# Mutating an antibody Fv against an 8-oxo-dGTP diphosphatase

Target, an 8-oxo-dGTP diphosphatase from Prolixibacteraceae (possibly one domain of it): MIQVTCAIIIHQGKILVAQNNESSDHPFQWEFPGGKIKSGETEEACIVREIAEELNLTVKVVEALTPVEHNYKIKAIRLIPFVCELISGKIKLNDHNAVKWVTIDELDELDLAGADKVLMQLAENRDRLKKYAGKKMH

Starting antibody Fv: VH: EVQLQQSGPELVKPGASVKMSCKASGYTFADYRMHWVKQKPGQGLEWIGFIWALYDFIKYNEKFKGKATLTSDKSSSTAYMELSSLTSKDSAVYYCARLENELNALAYWGQGTTLTVSS VL: DVLMTQTPLSLPVSLGDQASISCRSSQSDPNIIVRPSVEWYLQKPGQSPKLLIYKISNRFSGVPDRFSGSGSGTDFTLKISRVEAEDLGVYYCFQLFRLPLTFGGGTKLEIK

Backbone model:
């Protein structure tokens, strides 16, 4: 079971999603950006590091959501989500093909990677996320 | 060395289906995406889709959904494309091409399969 | 869809001339930030396309140094410093960063 963190980055009521590049295990699918935890690294430290490396952004962890497990054909992952606040930085894409800011309902229209889709199918995760992103939906 | 050998030319009637092949050698077939590209006589190139056998992952150009079906056979290292409900608009050369992951580029191409749809 | 627009469509040259081919990607959804990139291919008559340039400016193995690629944002250029007979054919730009993947319309490099 591979432990992978992801950041659900909130800014002005919207969520940042990133599109995997063609070399990814999930080419052209959308995801919440993140990565694998290094030896001796806390989950929160991992998120801050990965987002800085991938997107050139500084974020602060606000709340952990409920992890999910997902079986891809050759590997299984445990996806560990953190709601994050955007603190500073100008987006620079170092690995992903694209990013965009979406509402929580727009997530349902995206071709999300399997684990990210399962993460958003959990009612408790969606309900908790609505505190940060869904208020503009009304 | 990477080689992509495509099946021979096809002459078919409108309304039929055809299944063409692209046999790969010189690498681990399942690890790389196989793309398919259409070129009508005297015209440019049009991307059809790709298949990634490792994950059974397939992406289609929306224009070709329902027209093209991509499959593969890992044991024979062969990618297939089936074209259905053929019309004269489907007459073209069809290429397979392997994505080179480190380059993010279609570095290796098959020789092409010519499809002629004629009365 | 990202539309790749090549100019010119036909480029007559004399051997030894410099050639320059332009490729412009369309701007898509303004709510999407992209990392744009382009590849260049040469297709000679009766042959499959051959990769020349990847990731805007990197020459593929075996490609002569008279070929160079440049560009950023939406504007990309392929240059051939001194055209040789073996360089004649149709040049295509190609983007691989947004679905559906798209080729430019082609530029035919031919003798005056």
């Amino acid at each position: 079971m591979i432990q992978v963190t992801c950041a659900i980055i909130i800014h002005q009521g919207k969520i940042l999603v990133a599109q995997n590049n063609e070399s990814s295990d999930h080419p052209f699918q959308w995801e919440f950006p993140g990565g694998k935890i290094k030896s001796g690294e806390t989950e929160e430290a991992c998120i801050v590091r990965e987002i800085a490396e991938e997107l050139n952004l500084t974020v602060k962890v606000v709340e952990a959501l409920t992890p999910v497990e997902h079986n891809y054909k050759i590997k299984a992952i445990r996806l560990i989500p953190f709601v994050c606040e955007l603190i500073s930085g100008k987006i620079k894409l170092n690995d992903h093909n694209a990013v965009k800011w979406v509402t929580i309902d727009e997530l349902d229209e995206l071709d999300l990677a399997g684990a990210d889709k399962v993460l958003m199918q959990l009612a408790e995760n969606r309900d908790r996320l609505k505190k940060y992103a869904g208020k503009k939906m009304h | 060395e990477v080689q992509l050998q495509q099946s021979g030319p096809e002459l078919v009637k409108p309304g039929a289906s055809v299944k063409m092949s692209c046999k790969a050698s010189g690498y681990t077939f399942a690890d790389y995406r196989m793309h398919w590209v259409k070129q009508k006589p005297g015209q440019g190139l049009e991307w059809i889709g790709f298949i990634w056998a490792l994950y059974d992952f397939i992406k289609y150009n929306e224009k070709f959904k329902g027209k093209a079906t991509l499959t593969s056979d890992k044991s024979s290292s062969t990618a297939y494309m089936e074209l259905s409900s053929l019309t004269s608009k489907d007459s073209a050369v069809y290429y397979c091409a392997r994505l080179e992951n480190e380059l993010n580029a279609l570095a290796y191409w098959g020789q092409g399969t010519t499809l002629t749809v004629s009365s | 869809d990202v539309l790749m627009t090549q100019t010119p469509l036909s480029l007559p040259v004399s051997l030894g001339d410099q050639a320059s081919i332009s490729c412009r990607s369309s701007q898509s959804d303004p709510n999407i930030i992209v990392r744009p990139s382009v590849e260049w291919y040469l297709q000679k008559p009766g042959q499959s396309p051959k990769l020349l340039i990847y990731k805007i400016s990197n020459r593929f193995s075996g490609v002569p140094d008279r070929f160079s690629g440049s560009g950023s944002g939406t504007d990309f250029t392929l240059k051939i410093s001194r055209v040789e007979a073996e360089d004649l054919g149709v040049y295509y730009c190609f983007q691989l960063f947004r679905l559906p993947l798209t080729f430019g319309g082609g530029t035919k490099l031919e003798i005056k």

In the starting model, the heavy chain lies along the target's Glu22–Phe28 stretch and reaches Lys73, Ile74 and Asp111. The light chain meets the target's Ile91–Lys100 segment, along with Gln19, Glu22 and Phe28. Numbering is sequential along each chain and follows no antibody scheme.

All structures here are predicted, and every binding outcome is computed from them rather than measured. Each trial is compared with the current lead, initially the starting design.

## Trial 1: heavy-chain D56L / light-chain V34L

Q: What happens when leucines enter CDR-H2 and CDR-L1 together?

A: Predicted affinity is much lower, and the starting design remains the lead. Heavy-chain Asp56 packs against target Lys73 and forms a salt bridge with it, whereas neutral Leu56 only grazes it. Light-chain residue 34 skims target Leu93, Asn97 and Ala98 as either valine or leucine. The lost charge pair is a plausible cause, but the paired mutations leave that unproven.

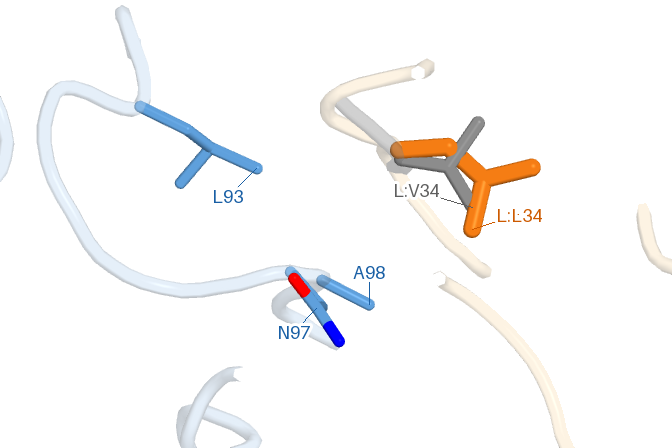
Light-chain V34L near target Leu93, Asn97 and Ala98, with the old side chain gray, the new one orange and target residues blue. Only one of the repeated predictions is pictured each time, with dashes for its possible hydrogen bonds; the text follows the consensus of the predictions, so the two can differ.

## Trial 2: light-chain F97Y/R98Q

Q: How does the design respond to two neighboring mutations in CDR-L3?

A: Predicted affinity increases, and this variant becomes the current lead. Light-chain Tyr97 packs against target Asn97 and hydrogen-bonds to it through its own backbone, just as phenylalanine does. Light-chain Gln98 keeps arginine's hydrogen bond to target Gln19, so that bond needs no positive charge. These preserved contacts do not explain the gain, and neither mutation can be credited alone.

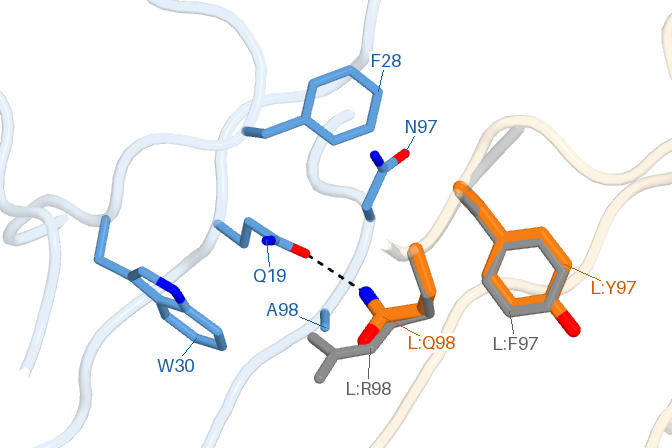
Light-chain F97Y/R98Q with target Gln19, Phe28, Trp30, Asn97 and Ala98.

## Trial 3: light-chain I33S/R35Y

Q: What do a serine and a tyrosine do in CDR-L1?

A: Predicted affinity decreases sharply, so both mutations are dropped. In the current lead, light-chain Ile33 packs against target Ile91 and Val99 and pairs backbones with Val99. Light-chain Arg35 rests on target Leu93, hydrogen-bonds to the backbone of Asp95 and His96, and pairs backbones with Asn97.

The variant cannot be placed reliably on the target, so its contacts are unknown. Losing both a hydrophobic side chain and a flexible hydrogen-bond donor may loosen the loop's hold on this strand.

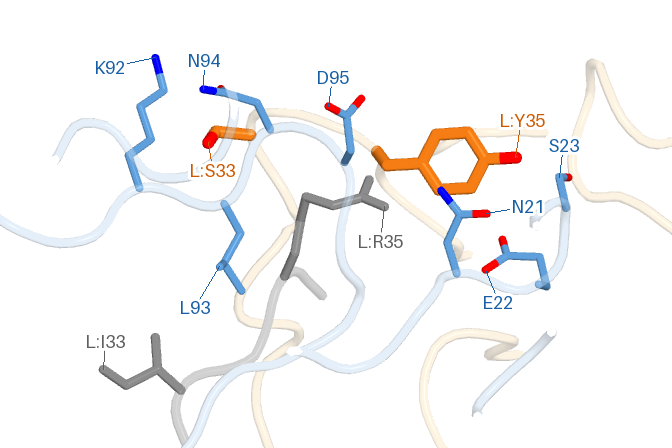
Light-chain I33S/R35Y laid onto the earlier design's pose, with target Asn21–Ser23 and Lys92–Asp95.

## Trial 4: heavy-chain W52Y

Q: What follows from exchanging one aromatic residue for another in CDR-H2?

A: The mutation is predicted to boost binding and joins the current lead. Heavy-chain Trp52 packs against target Ser24, Asp25 and Pro27, and the smaller tyrosine keeps only the latter two. Nearby, heavy-chain Tyr55 gains a hydrogen bond to target Asp25 and packing against Tyr72, while heavy-chain Asn104 loses its hydrogen bond to target Glu22. The smaller ring may help indirectly, by letting Tyr55 settle against the target.

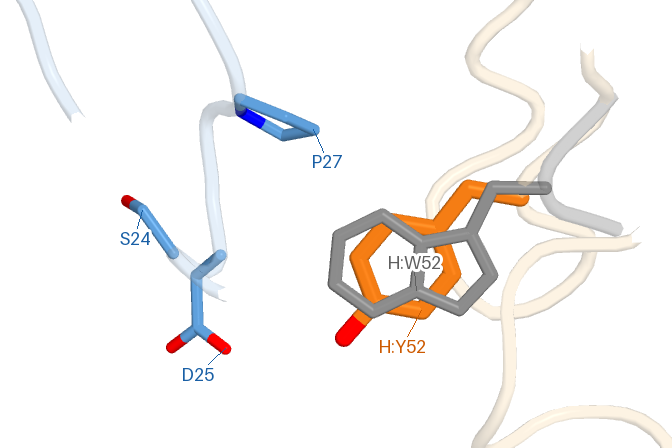
Heavy-chain W52Y beside target Ser24, Asp25 and Pro27.

## Trial 5: heavy-chain N104Y

Q: How does a tyrosine fare at this CDR-H3 position?

A: Predicted affinity is lower, and Asn104 stays. This heavy-chain asparagine packs against target Glu22 and hydrogen-bonds to Ser23. Tyrosine moves the hydrogen bond to target Asn21 and packs against all three residues, while light-chain Arg35 loses its packing on target Asp95. Despite the broader contact, a rigid, bulky ring may be a poor fit for this polar loop.

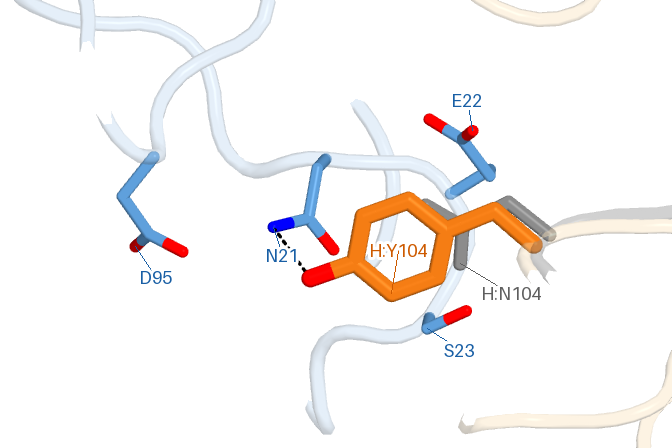
Heavy-chain N104Y with target Asn21, Glu22, Ser23 and Asp95.

## Trial 6: light-chain I32V

Q: What is the effect of trimming one carbon from this CDR-L1 side chain?

A: Predicted affinity is about the same, and the current lead keeps isoleucine. Both light-chain residues pack against target Lys100, suggesting that either branched hydrophobic side chain suffices. Light-chain Arg35 again loses its packing on target Asp95, here without apparent cost, so that contact is a weak explanation for Trial 5.

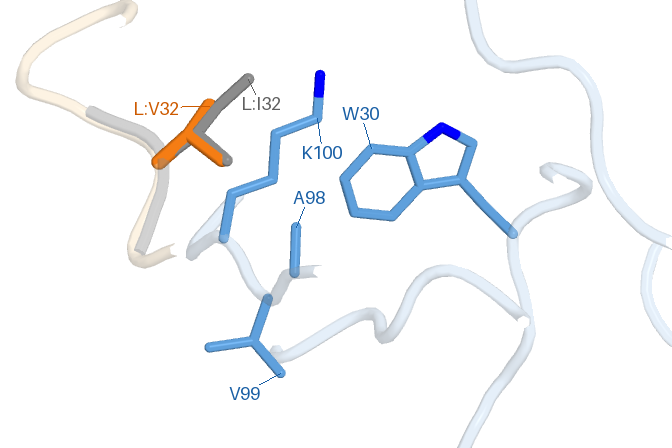
Light-chain I32V near target Trp30, Ala98, Val99 and Lys100.

## Trial 7: heavy-chain N101Y

Q: What does tyrosine do in place of the other CDR-H3 asparagine?

A: It is predicted to diminish binding and is not kept. Heavy-chain residue 101 hydrogen-bonds to target Ser23 through its own backbone, so the bond survives the mutation. The ring adds packing on Ser23, heavy-chain Arg33 gains contact with target Pro27, and light-chain Arg35 slips off target Asp95. These changes offer no clear reason for the decline.

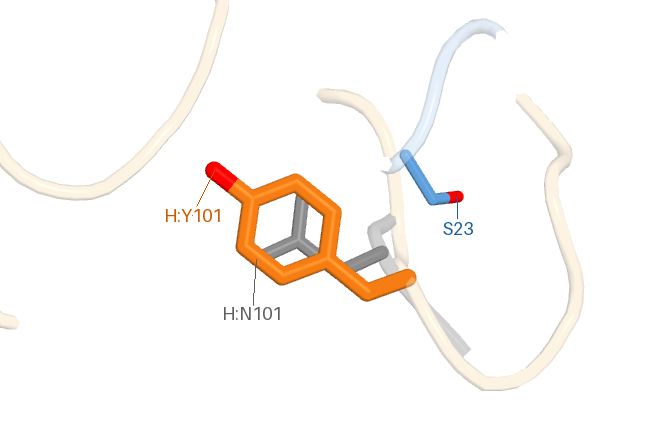
Heavy-chain N101Y beside target Ser23.

## Trial 8: heavy-chain N104R

Q: What happens when position 104 in CDR-H3 takes a positive charge?

A: Predicted affinity is higher, and Arg104 is carried forward. This heavy-chain arginine gives up asparagine's hydrogen bond to target Ser23, but packs against Asn21 and Glu22 and forms a salt bridge with Asp95. Light-chain Arg35 meanwhile lets go of target Asp95. A flexible, positively charged side chain plausibly suits this acidic patch better than the tyrosine of Trial 5.

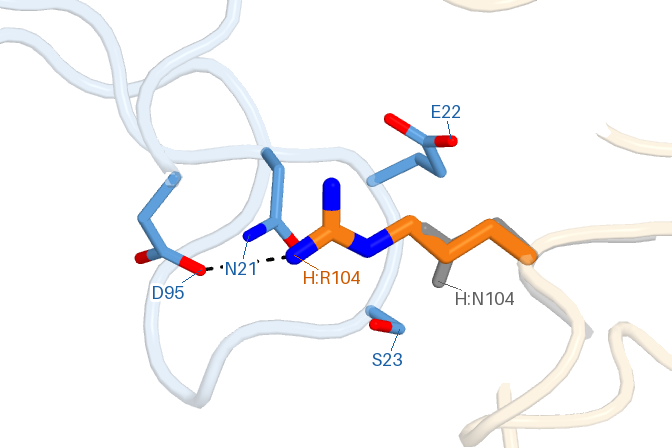
Heavy-chain N104R with target Asn21, Glu22, Ser23 and Asp95.

## Trial 9: light-chain R35W

Q: How does tryptophan compare with arginine in CDR-L1?

A: Predicted affinity decreases, leaving the current lead unchanged. Light-chain Arg35 now hydrogen-bonds to the backbone of target Leu93 and packs against Leu93 and Asn97. Tryptophan keeps the backbone pairing with Asn97 and packs against target Lys92 and Leu93, but loses the Leu93 hydrogen bond and the Asn97 packing. Arginine's ability to reach backbone carbonyls probably matters here, which would also fit Trial 3.

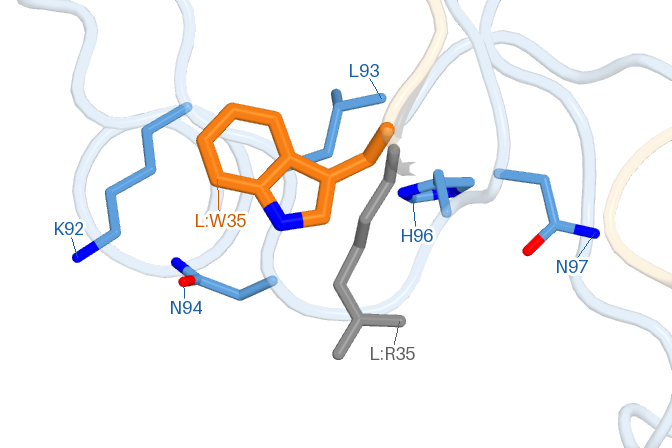
Light-chain R35W with target Lys92, Leu93, Asn94, His96 and Asn97.

## Trial 10: light-chain L96R

Q: What comes of replacing a CDR-L3 leucine with arginine?

A: The mutation is predicted to diminish binding, so leucine stays. Light-chain Leu96 packs against target Glu22, and arginine replaces that packing with a salt bridge. Heavy-chain Arg33 and His35 also gain hydrogen bonds to the same target loop. However, heavy-chain Arg104 loses its packing on target Glu22, and heavy-chain Leu99 loses target Ser23. Crowding another positive charge into this space may cost more than the salt bridge returns.

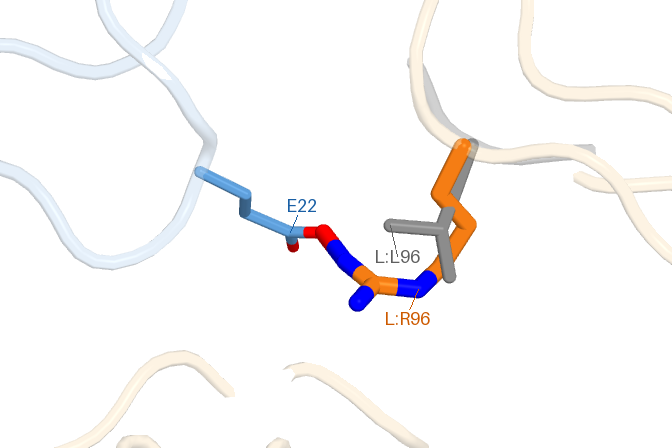
Light-chain L96R beside target Glu22.

## Trial 11: light-chain N31G

Q: What happens when this CDR-L1 side chain is removed?

A: Predicted affinity is essentially unchanged, and the mutation is not adopted. Light-chain Asn31 only brushes target Val99, Lys100 and Trp101, and glycine just reaches Lys100. This side chain at the rim of the interface appears to contribute little.

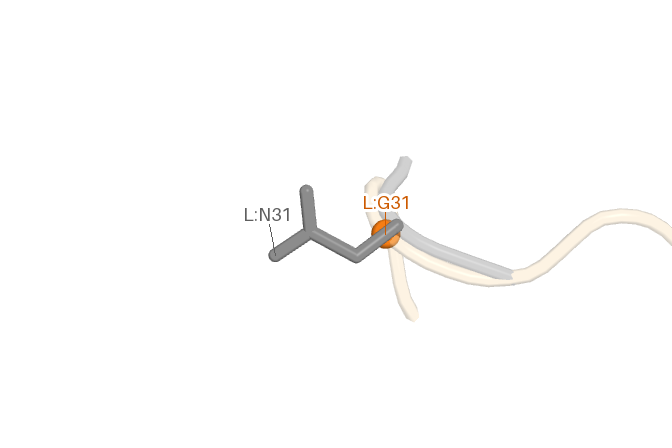
Light-chain N31G, with no target residue close enough to be drawn.

## Trial 12: heavy-chain Y52W/Y55E

Q: How does CDR-H2 fare with tryptophan restored and a glutamate nearby?

A: Predicted affinity holds about level, and the current lead keeps both tyrosines. Heavy-chain residue 52 packs against target Asp25 and Pro27 either way. Heavy-chain Tyr55 hydrogen-bonds to target Asp25 and packs against Asp25, His26, Tyr72 and Ile74. Glutamate instead packs against target Lys73 and hydrogen-bonds to its backbone, while heavy-chain Asp56 regains packing on that lysine.

The new contacts may offset the lost ones. The best choice at position 52 could depend on position 55, though this pair cannot separate their effects.

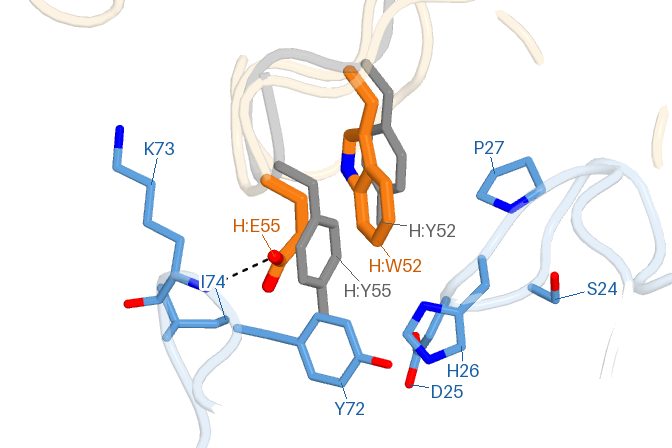
Heavy-chain Y52W/Y55E with target Ser24–Pro27 and Tyr72–Ile74.

## Trial 13: heavy-chain F57I

Q: What does a branched side chain do in place of this CDR-H2 ring?

A: There is little change in predicted affinity, and phenylalanine is retained. Heavy-chain Phe57 packs against target Pro27 and Gln29, whereas isoleucine leans on His26. Light-chain Ile33 and Arg35 also pick up contacts with target Ile91 and Asp95, respectively. An aromatic ring seems optional at position 57.

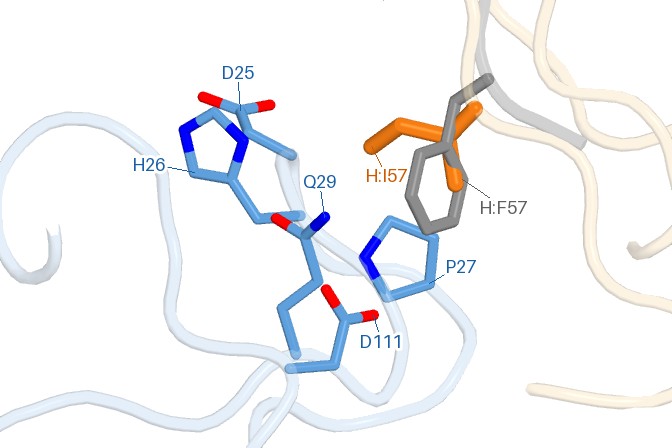
Heavy-chain F57I with target Asp25, His26, Pro27, Gln29 and Asp111.

## Trial 14: heavy-chain F57L/R104S

Q: What results from pairing a CDR-H2 leucine with a CDR-H3 serine?

A: Predicted affinity stays about the same, and neither mutation is kept. Heavy-chain Leu57 still packs against target Pro27 but loses Gln29. Heavy-chain Ser104 gives up the salt bridge to target Asp95 and the packing on Asn21, and instead hydrogen-bonds to Glu22 and Ser23. Light-chain Arg35 regains its bond to the backbone of target Asp95. The salt bridge thus appears replaceable, although Leu57 could be masking a cost.

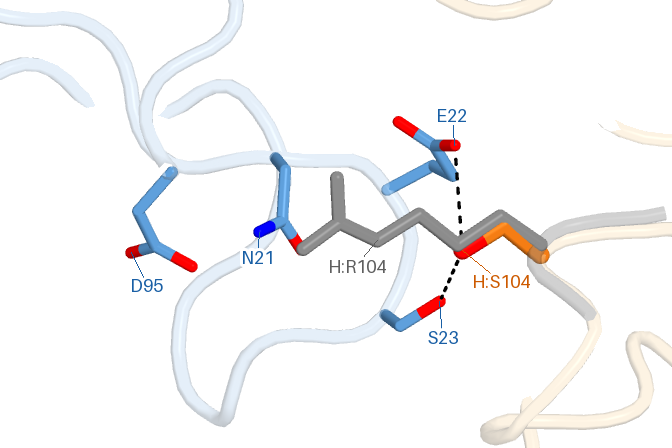
Heavy-chain R104S with target Asn21, Glu22, Ser23 and Asp95.

## The best design

The best design comes from Trial 8 and combines light-chain F97Y/R98Q with heavy-chain W52Y/N104R. Its predicted affinity is much higher than that of the starting design, and its interface is modelled with confidence.

Its sequence: VH: EVQLQQSGPELVKPGASVKMSCKASGYTFADYRMHWVKQKPGQGLEWIGFIYALYDFIKYNEKFKGKATLTSDKSSSTAYMELSSLTSKDSAVYYCARLENELRALAYWGQGTTLTVSS VL: DVLMTQTPLSLPVSLGDQASISCRSSQSDPNIIVRPSVEWYLQKPGQSPKLLIYKISNRFSGVPDRFSGSGSGTDFTLKISRVEAEDLGVYYCFQLYQLPLTFGGGTKLEIK

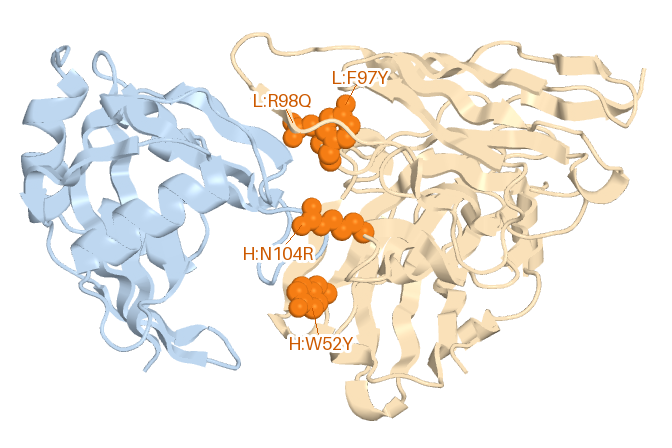
The whole final complex, with the target pale blue, the binder pale orange and side chains that differ from the start as orange spheres.

## What this target wants from a binder

Along the target's Leu93–Val99 segment, the predictions favor backbone pairing by light-chain Ile33 and Arg35, with a hydrophobic side chain at 33 and a long hydrogen-bond donor at 35. Light-chain Tyr97 and Gln98, favored as a pair, engage target Asn97 and Gln19.

Around target Glu22 and Asp95, they favor arginine at heavy-chain 104, with serine a possible alternative, and nonpolar packing from light-chain Leu96. Near target Asp25 and Pro27, they favor tyrosine at heavy-chain 52 when Tyr55 is present, and accept several hydrophobic residues at 57. Heavy-chain Asp56 appears worth keeping opposite target Lys73. Heavy-chain Lys59 pairs with target Asp111, and heavy-chain Phe50 and light-chain Leu99 and Leu101 cover target Phe28, but these binder positions are untested. Light-chain 31 and 32 tolerate the smaller residues tried.

The predictions disfavor tyrosine at heavy-chain 101 or 104, aromatic replacements for light-chain Arg35, and arginine at light-chain 96, even though it makes a salt bridge.